# Designing a minibinder against phosphoethanolamine N-methyltransferase

A tryptophan in a helix near the start of the target chain offered a broad aromatic surface at one end of the binding site. Beside it ran an exposed strand edge, and beyond that lay a sheet face bordered by a helix. The target was a eukaryotic phosphoethanolamine N-methyltransferase, and its partner was a 63-residue minibinder. All structures and outcomes here were computed, and none was verified by experiment.

Target sequence: MFQRIMSWLKPGGKLLITDYARSDSEPTPAFAAYIAQRGYDLRPIKAYGRLLEEAGFVDVVAEDRTEQFIDCLDSELSRVEADKAAFVERFGEPGYSAVVDGWNDKLARARAGEQRWGLFVATKPLQ

Starting binder: MFFLIYNAKKFKSDRYVYSPDPLDPPQLRLAYKVAKEYFPDADSDEDERAFKQFLKDYKKAFF

Predicted structure:
């Protein structure tokens, strides 16, 4: 993937990524099952940054932004729950339950520290 | 995953936004918020078009 993205950039072009990641710890059985069920290929934040460097990118930034992710999703979940009737009118009761349950599960994994959210910035070399 | 390509030379497409999987709208809004930390002069019209397209795809994914 990163080699293909490199081919799309002009020299000095920049890449910004936000992506799921995982902690450095061995996944619990439950988290490993979740990753497998979703077909995710999750890696630690620093390992993600190293893959960008190995692909030939320079000035690589790799930051764990999980707390911002938690704050954002928690705020949006509160808004959806506070205005449930409007959400249900547009998307139905099953749609409301799917969003609320899915976001709560995601928050639980992020708060437990196993599921991370990363910000990555990288530059194609001038030469 | 969400990514943004920013190219210093202007040609037909000096920006490219891609998400191989649908993102929840809060996640997409956060992605653009953090993108502006590194690209404060980002074209908001392109960002807005990409966000509107994501919202259409998000609705289909849930209904």
């Amino acid at each position: 993937m990163f080699q293909r993205i490199m081919s799309w950039l002009k020299p000095g072009g920049k890449l910004l990524i936000t992506d799921y990641a995982r902690s450095d710890s061995e996944p619990t059985p439950a988290f490993a099952a979740y990753i497998a069920q979703r077909g995710y290929d999750l890696r630690p934040i620093k390992a993600y940054g190293r893959l960008l460097e190995e692909a030939g990118f320079v000035d690589v930034v790799a930051e764990d932004r999980t707390e911002q992710f938690i704050d954002c999703l928690d705020s949006e979940l509160s808004r959806v729950e506070a205005d449930k009737a409007a959400f249900v009118e547009r998307f139905g009761e099953p749609g409301y339950s799917a969003v609320v349950d899915g976001w709560n599960d995601k928050l639980a994994r992020a708060r437990a520290g196993e599921q991370r959210w990363g910000l990555f910035v990288a530059t194609k070399p001038l030469q | 995953m969400f990514f943004l390509i920013y190219n210093a030379k202007k040609f037909k497409s000096d920006r490219y936004v891609y998400s191989p999987d649908p993102l929840d709208p809060p996640q997409l809004r956060l992605a653009y918020k953090v993108a502006k930390e590194y690209f404060p002069d980002a074209d908001s019209d392109e960002d807005e078009r990409a966000f509107k397209q994501f919202l259409k795809d998000y609705k289909k994914a849930f209904f």

The binder's first strand paired with the target's strand edge, with backbone hydrogen bonds from binder F2, L4 and Y6 to target T18, L16 and K14. Its first helix lay across the neighbouring surface. Each step edited the best design so far, called the parent sequence.

## The paired strand and the helix beside it

Step 1 was N7->Q/R29->D/E37->K. Binder N7 had rested against target K10, while R29 and E37 had formed salt bridges with target E76 and R65. Given these edits, the binder was predicted to bind worse, and they were dropped. No reliable pose emerged. Reversing both charges may have turned attraction into repulsion, although no edit was tested alone.

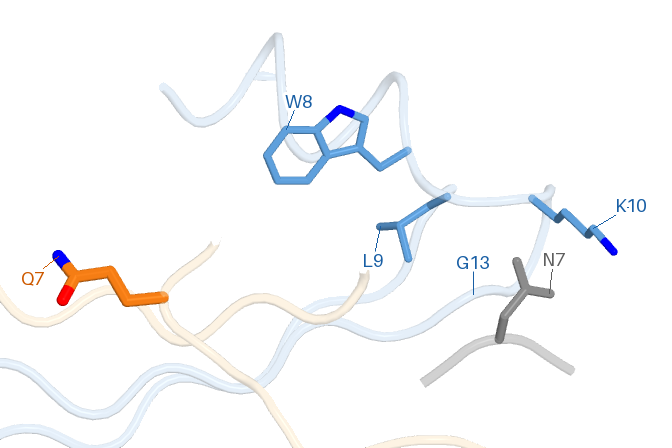
N7->Q overlaid on the parent's pose, with the old side chain in gray, the new one in orange and target W8, L9, K10 and G13 in blue. Here and below, any dashes link polar atoms that lie close in one sampled model; the description keeps to bonds found in a majority of the models.

Consider step 2, F3->L/A31->I/V34->W. Binder F3 had touched target I5, W8, L15 and I17, A31 had touched target T18, and V34 had touched target W117 and L119. The edits helped predicted binding, and all three entered the parent sequence. L3 retained target I5 and I17, and I31 stayed on target T18. W34 spread across target T18, R65, Q68 and L119, hydrogen bonding to Q68. The larger helix side chains probably filled the interface more completely, but the gain belonged to the set.

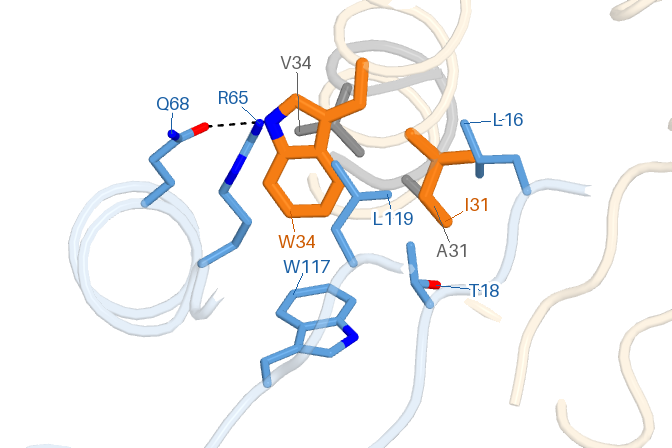
V34->W and A31->I with target L16, T18, R65, Q68, W117 and L119.

## The first strand and its flanking loops

Step 3 made M1->L/A8->G/F11->M. Binder M1 had lain against target M1, I17 and D19, A8 had grazed target W8, L9 and K10, and F11 had leaned on target W8. In predicted binding, the advantage went to the parent sequence. The variant could not be placed with confidence. Glycine may have loosened the loop, though the three effects could not be separated.

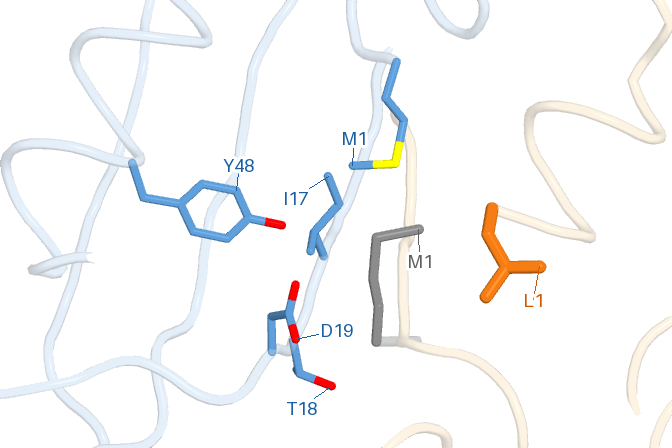
M1->L overlaid on the parent's pose, with target M1, I17, T18, D19 and Y48.

Step 4, F2->Q, changed a binder residue whose backbone bonded to target T18. The variant's computed affinity was lower than the parent's, and its pose was uncertain. Glutamine can make the same backbone bond, so that contact did not explain the loss. Phenylalanine's greater preference for strands may have mattered.

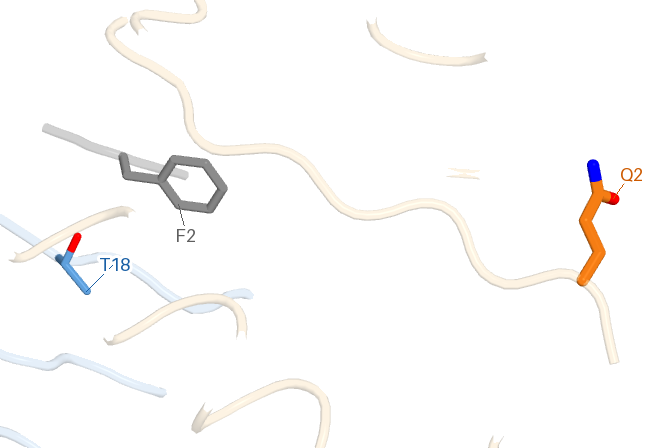
F2->Q overlaid on the parent's pose, beside target T18.

Step 5, K10->P, altered a binder loop residue that lay against target W8. With this edit, the binder was expected to bind worse, and no dependable pose was found. Proline restricts the backbone and lacks an amide hydrogen, so it may have distorted the loop.

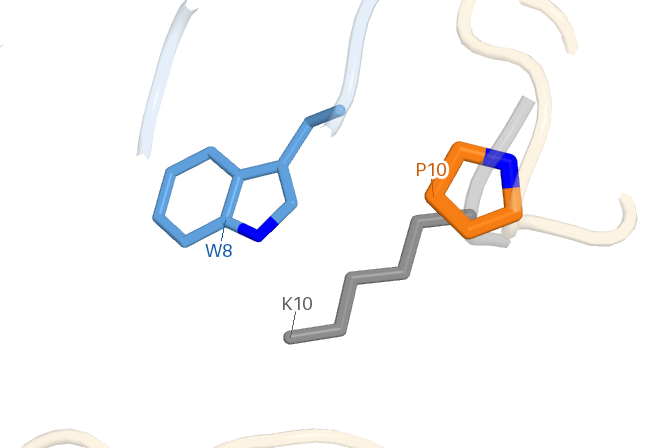
Binder K10->P beside target W8.

Next came step 6, M1->P/Y6->F/K10->R. Binder M1 had contacted target M1, I17 and D19, Y6 had paired with the backbone of target K14, and binder K10 had touched target W8. The combination hurt predicted binding and left the pose unresolved. Positions 1 and 10 had both featured in earlier losses, but removing the tyrosine hydroxyl could also have contributed. The parent sequence remained that of step 2.

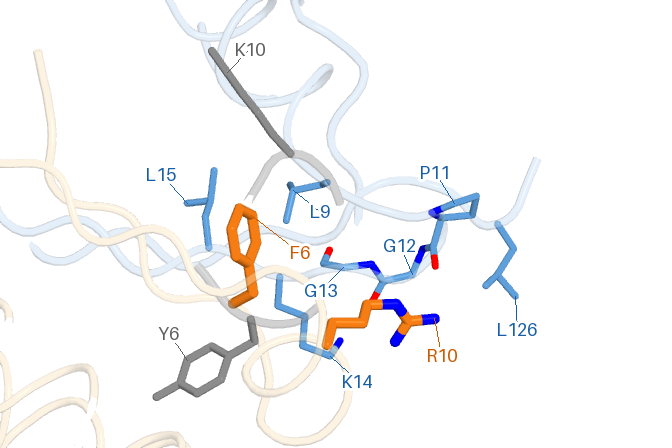
K10->R and Y6->F overlaid on the parent's pose, near target L9, P11, G12, G13, K14 and L15.

## The sheet face and strand edge

Step 7, W34->E, replaced the binder ring that covered target T18, R65, Q68 and L119. The modelled comparison favored the parent sequence by a wide margin, and the variant had no trustworthy pose. Glutamate might have paired with target R65, but this patch apparently needed the nonpolar surface that valine and tryptophan had supplied.

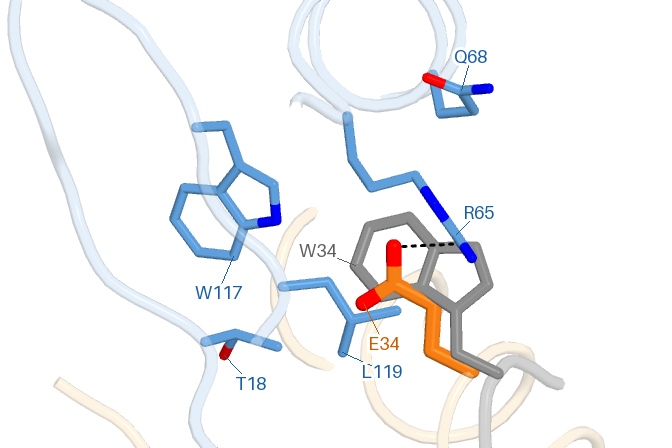
W34->E with target T18, R65, Q68, W117 and L119.

Step 8 was Q27->M, where the binder's glutamine had rested on target F69 and W117. The variant's predicted affinity was far lower than the parent's. Methionine usually suits aromatic neighbours, and without a reliable pose the contacts offered no explanation.

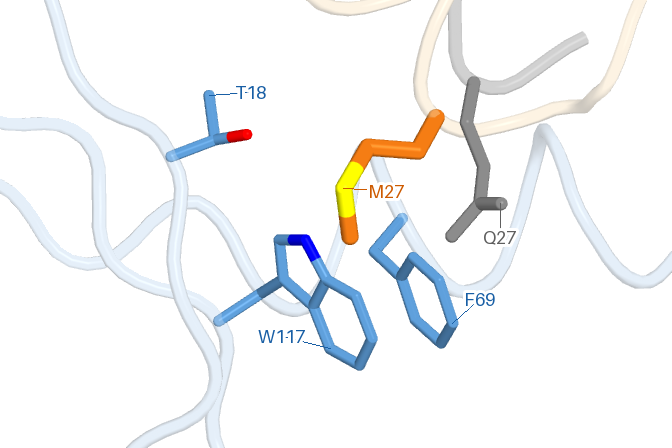
Q27->M with target T18, F69 and W117.

Step 9 combined A8->P/K9->R/L30->Q. Binder A8 had skimmed target W8, L9 and K10, and L30 had touched target C72 and W117. Binder K9 had made a backbone hydrogen bond with target W8 and lain along target L9 and K10, near the like charge of target K124. Given these edits, the binder was predicted to bind about as well as before, so the parent sequence stayed. P8 brushed target G12 and G13, R9 had no lasting contact, and Q30 kept only target W117. The tie may have concealed opposing effects.

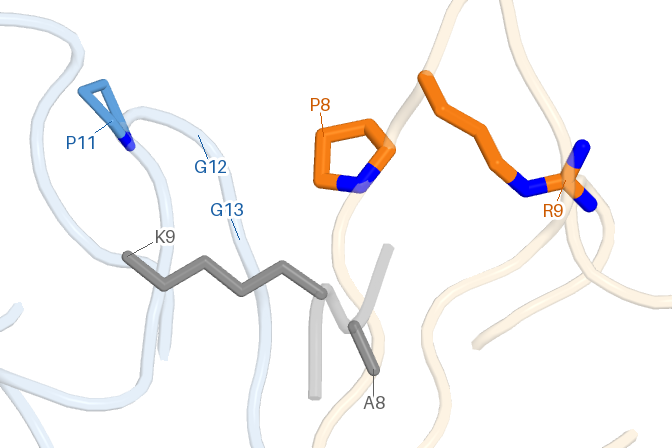
K9->R and A8->P near target P11, G12 and G13, with the parent overlaid on the new pose.

Take step 10, L3->N, at a binder strand position that touched target I5 and I17. It weakened predicted binding, and no convincing pose was obtained. Asparagine is close to leucine in size, so its polar amide was the likely mismatch with these hydrocarbon side chains.

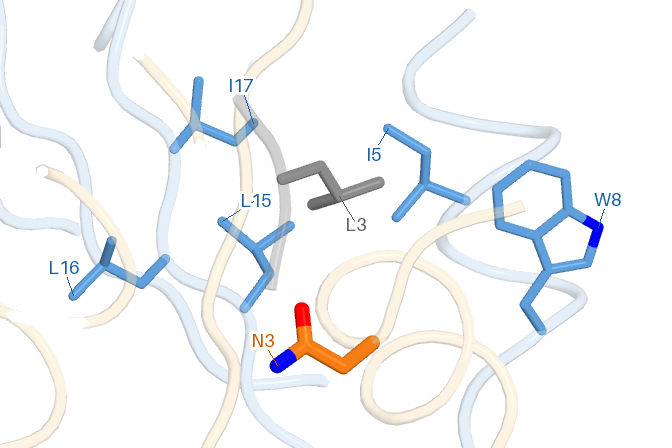
L3->N overlaid on the parent's pose, with target I5, W8, L15, L16 and I17.

## The loop facing target W103

Step 11, D24->L, changed a binder residue just before the first helix, where aspartate had lain against target W103. Against the parent sequence, the predicted advantage went to the variant, and the edit was carried forward. L24 touched target L73 and E76 as well as W103. Elsewhere, binder F2 gained target L16 and Q27 gained target C72, while Y38 lost target L119. Leucine probably offered better nonpolar packing while removing a negative charge near target E76.

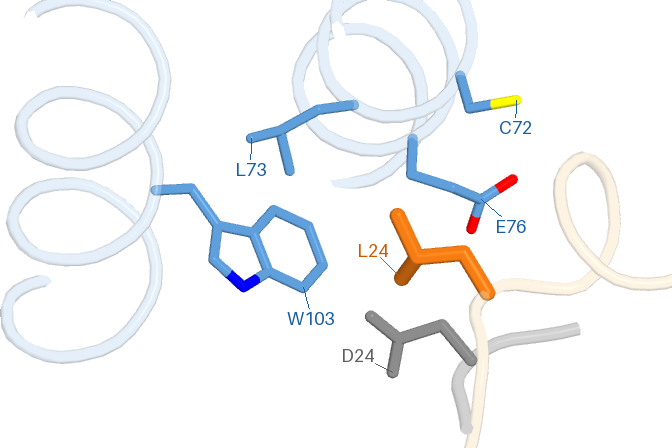
D24->L with target C72, L73, E76 and W103.

## Around target W8 and the interface rim

Step 12, L3->E, returned to the binder leucine on target I5 and I17. The variant's computed affinity was lower than the parent's. E3 found no stable partner, the pose shifted, and binder M1 lost target M1 and D19, although binder K12 and S13 gained backbone bonds to target W8. Together with step 10, this suggested that position 3 needed a hydrophobic side chain.

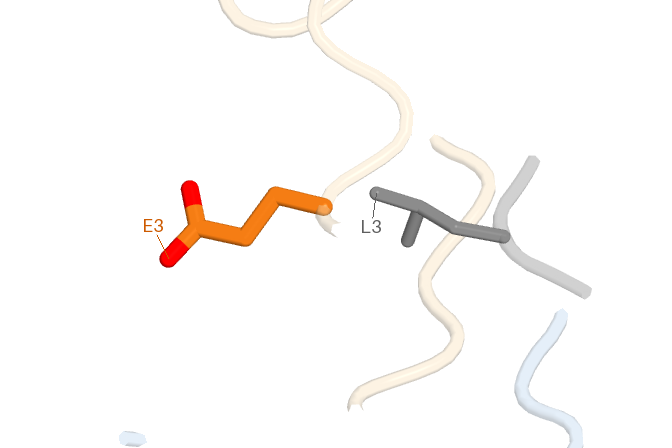
L3->E with the parent overlaid on the new pose and no target residue near enough to draw.

Step 13 made K9->R alone, at the binder lysine that bonded to the backbone of target W8 and lay along target L9 and K10. With this edit, the binder was expected to bind far worse. R9 kept the backbone bond but lost the packing. Binder N7 also lost target K10, and binder K10 lost target W8, despite gains elsewhere such as a salt bridge from E37 to target R65. Arginine seemed to fit this loop poorly, as it had also lost contacts in step 9, where the accompanying edits or the different parent may have masked the cost.

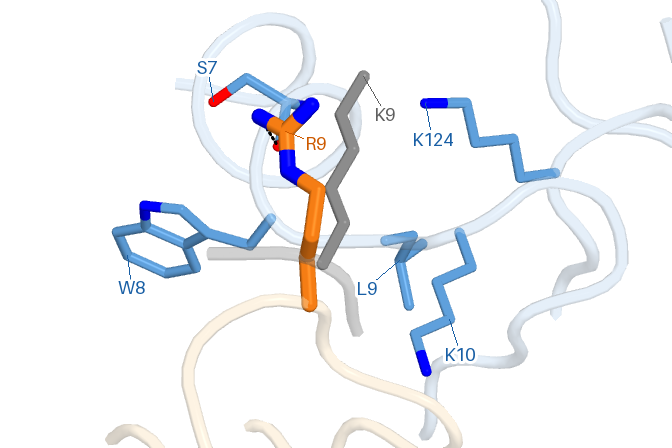
K9->R with target S7, W8, L9, K10 and K124.

Now consider step 14, F11->S, at another binder loop residue that leaned on target W8. It greatly helped predicted binding and joined the parent sequence. S11 itself made no persistent target contact. However, binder L3 and Y16 now reached target W8, and Y58 hydrogen bonded to target E76, while F2 lost target L16. Removing the bulky ring may have let other residues settle around the tryptophan. Methionine, tried here among other edits in step 3, would have freed less room.

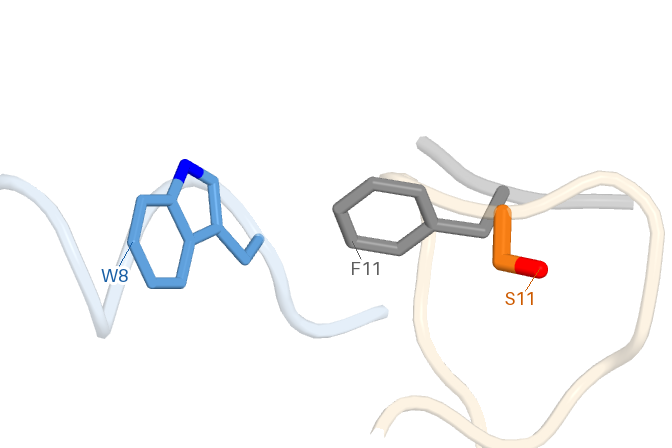
F11->S beside target W8.

Step 15, I5->L, changed a binder strand residue that touched target W8 and L9. The parent sequence held the advantage in predicted binding. L5 kept those neighbours and added target I5 and L15, but binder L3 lost target W8, and K60 lost its hydrogen bond to target R90. Isoleucine branches close to the backbone and may have supported the strand better, even with a narrower reach.

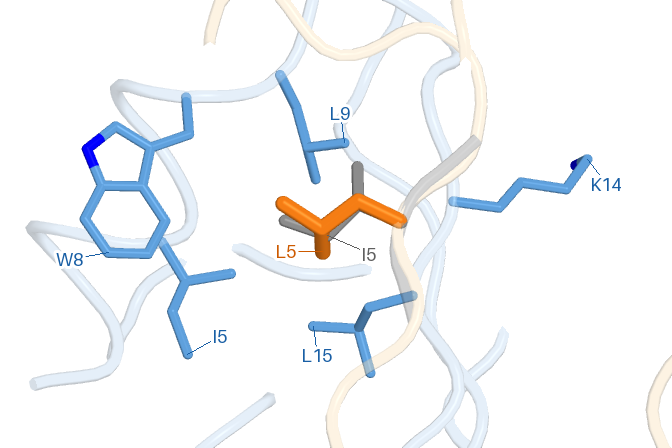
Binder I5->L with target I5, W8, L9, K14 and L15.

Step 16, D21->E, lengthened a binder loop residue that had no consistent target contact. The variant's predicted affinity was far lower than the parent's. E21 only grazed target Y20, R38 and Y40. Farther away, binder N7 and K9 lost their backbone pairing with target K10 and W8, although N7 formed a different hydrogen bond to target K10. Aspartate may have helped shape its own loop, but the local contacts did not explain so large a loss.

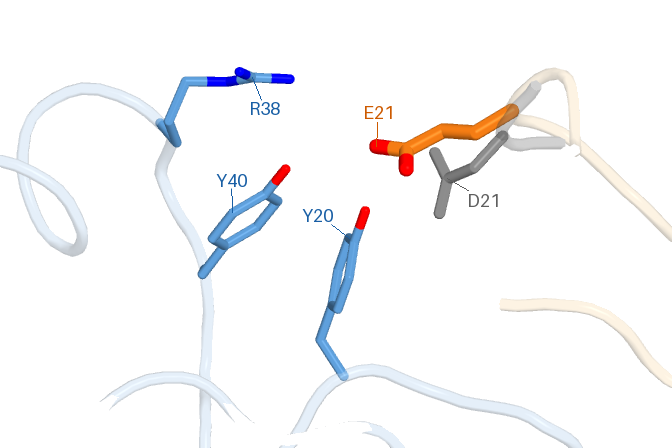
D21->E with target Y20, R38 and Y40.

## The whole interface

The best design came from step 14. It carried F3->L/F11->S/D24->L/A31->I/V34->W, had a confidently modelled interface and was predicted to bind far better than the starting binder.

Final binder: MFLLIYNAKKSKSDRYVYSPDPLLPPQLRLIYKWAKEYFPDADSDEDERAFKQFLKDYKKAFF

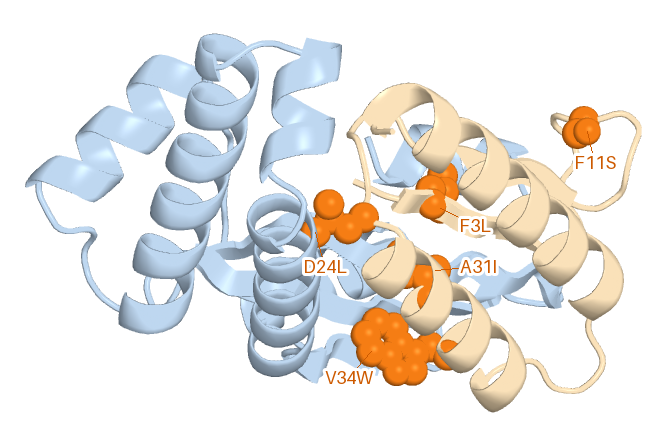
The final complex, with the target in pale blue, the binder in pale orange and side chains changed from the start as orange spheres.

The predictions favored a binder strand paired with target K14, L16 and T18, carrying phenylalanine at position 2, a hydrophobic side chain at 3 and isoleucine at 5. Around target W8, they favored lysines at binder positions 9 and 10 and a small serine at 11, with L3 and Y16 against the tryptophan.

Across the sheet face, the preferred binder placed Q27 against target F69, C72 and W117, with bulky nonpolar I31 and W34 over target T18 and W117. Leucine at position 24 suited target L73 and W103. Binder Y38 and F39, never edited, covered target V61, V121 and L16.

The predictions disfavored polar or acidic residues at binder position 3, glutamate at 34, proline at 10, methionine at 27 and, within a combined edit, charge reversals at 29 and 37. They also cautioned against assuming that similar side chains were interchangeable, since K9->R, I5->L and D21->E each lowered predicted binding when made alone.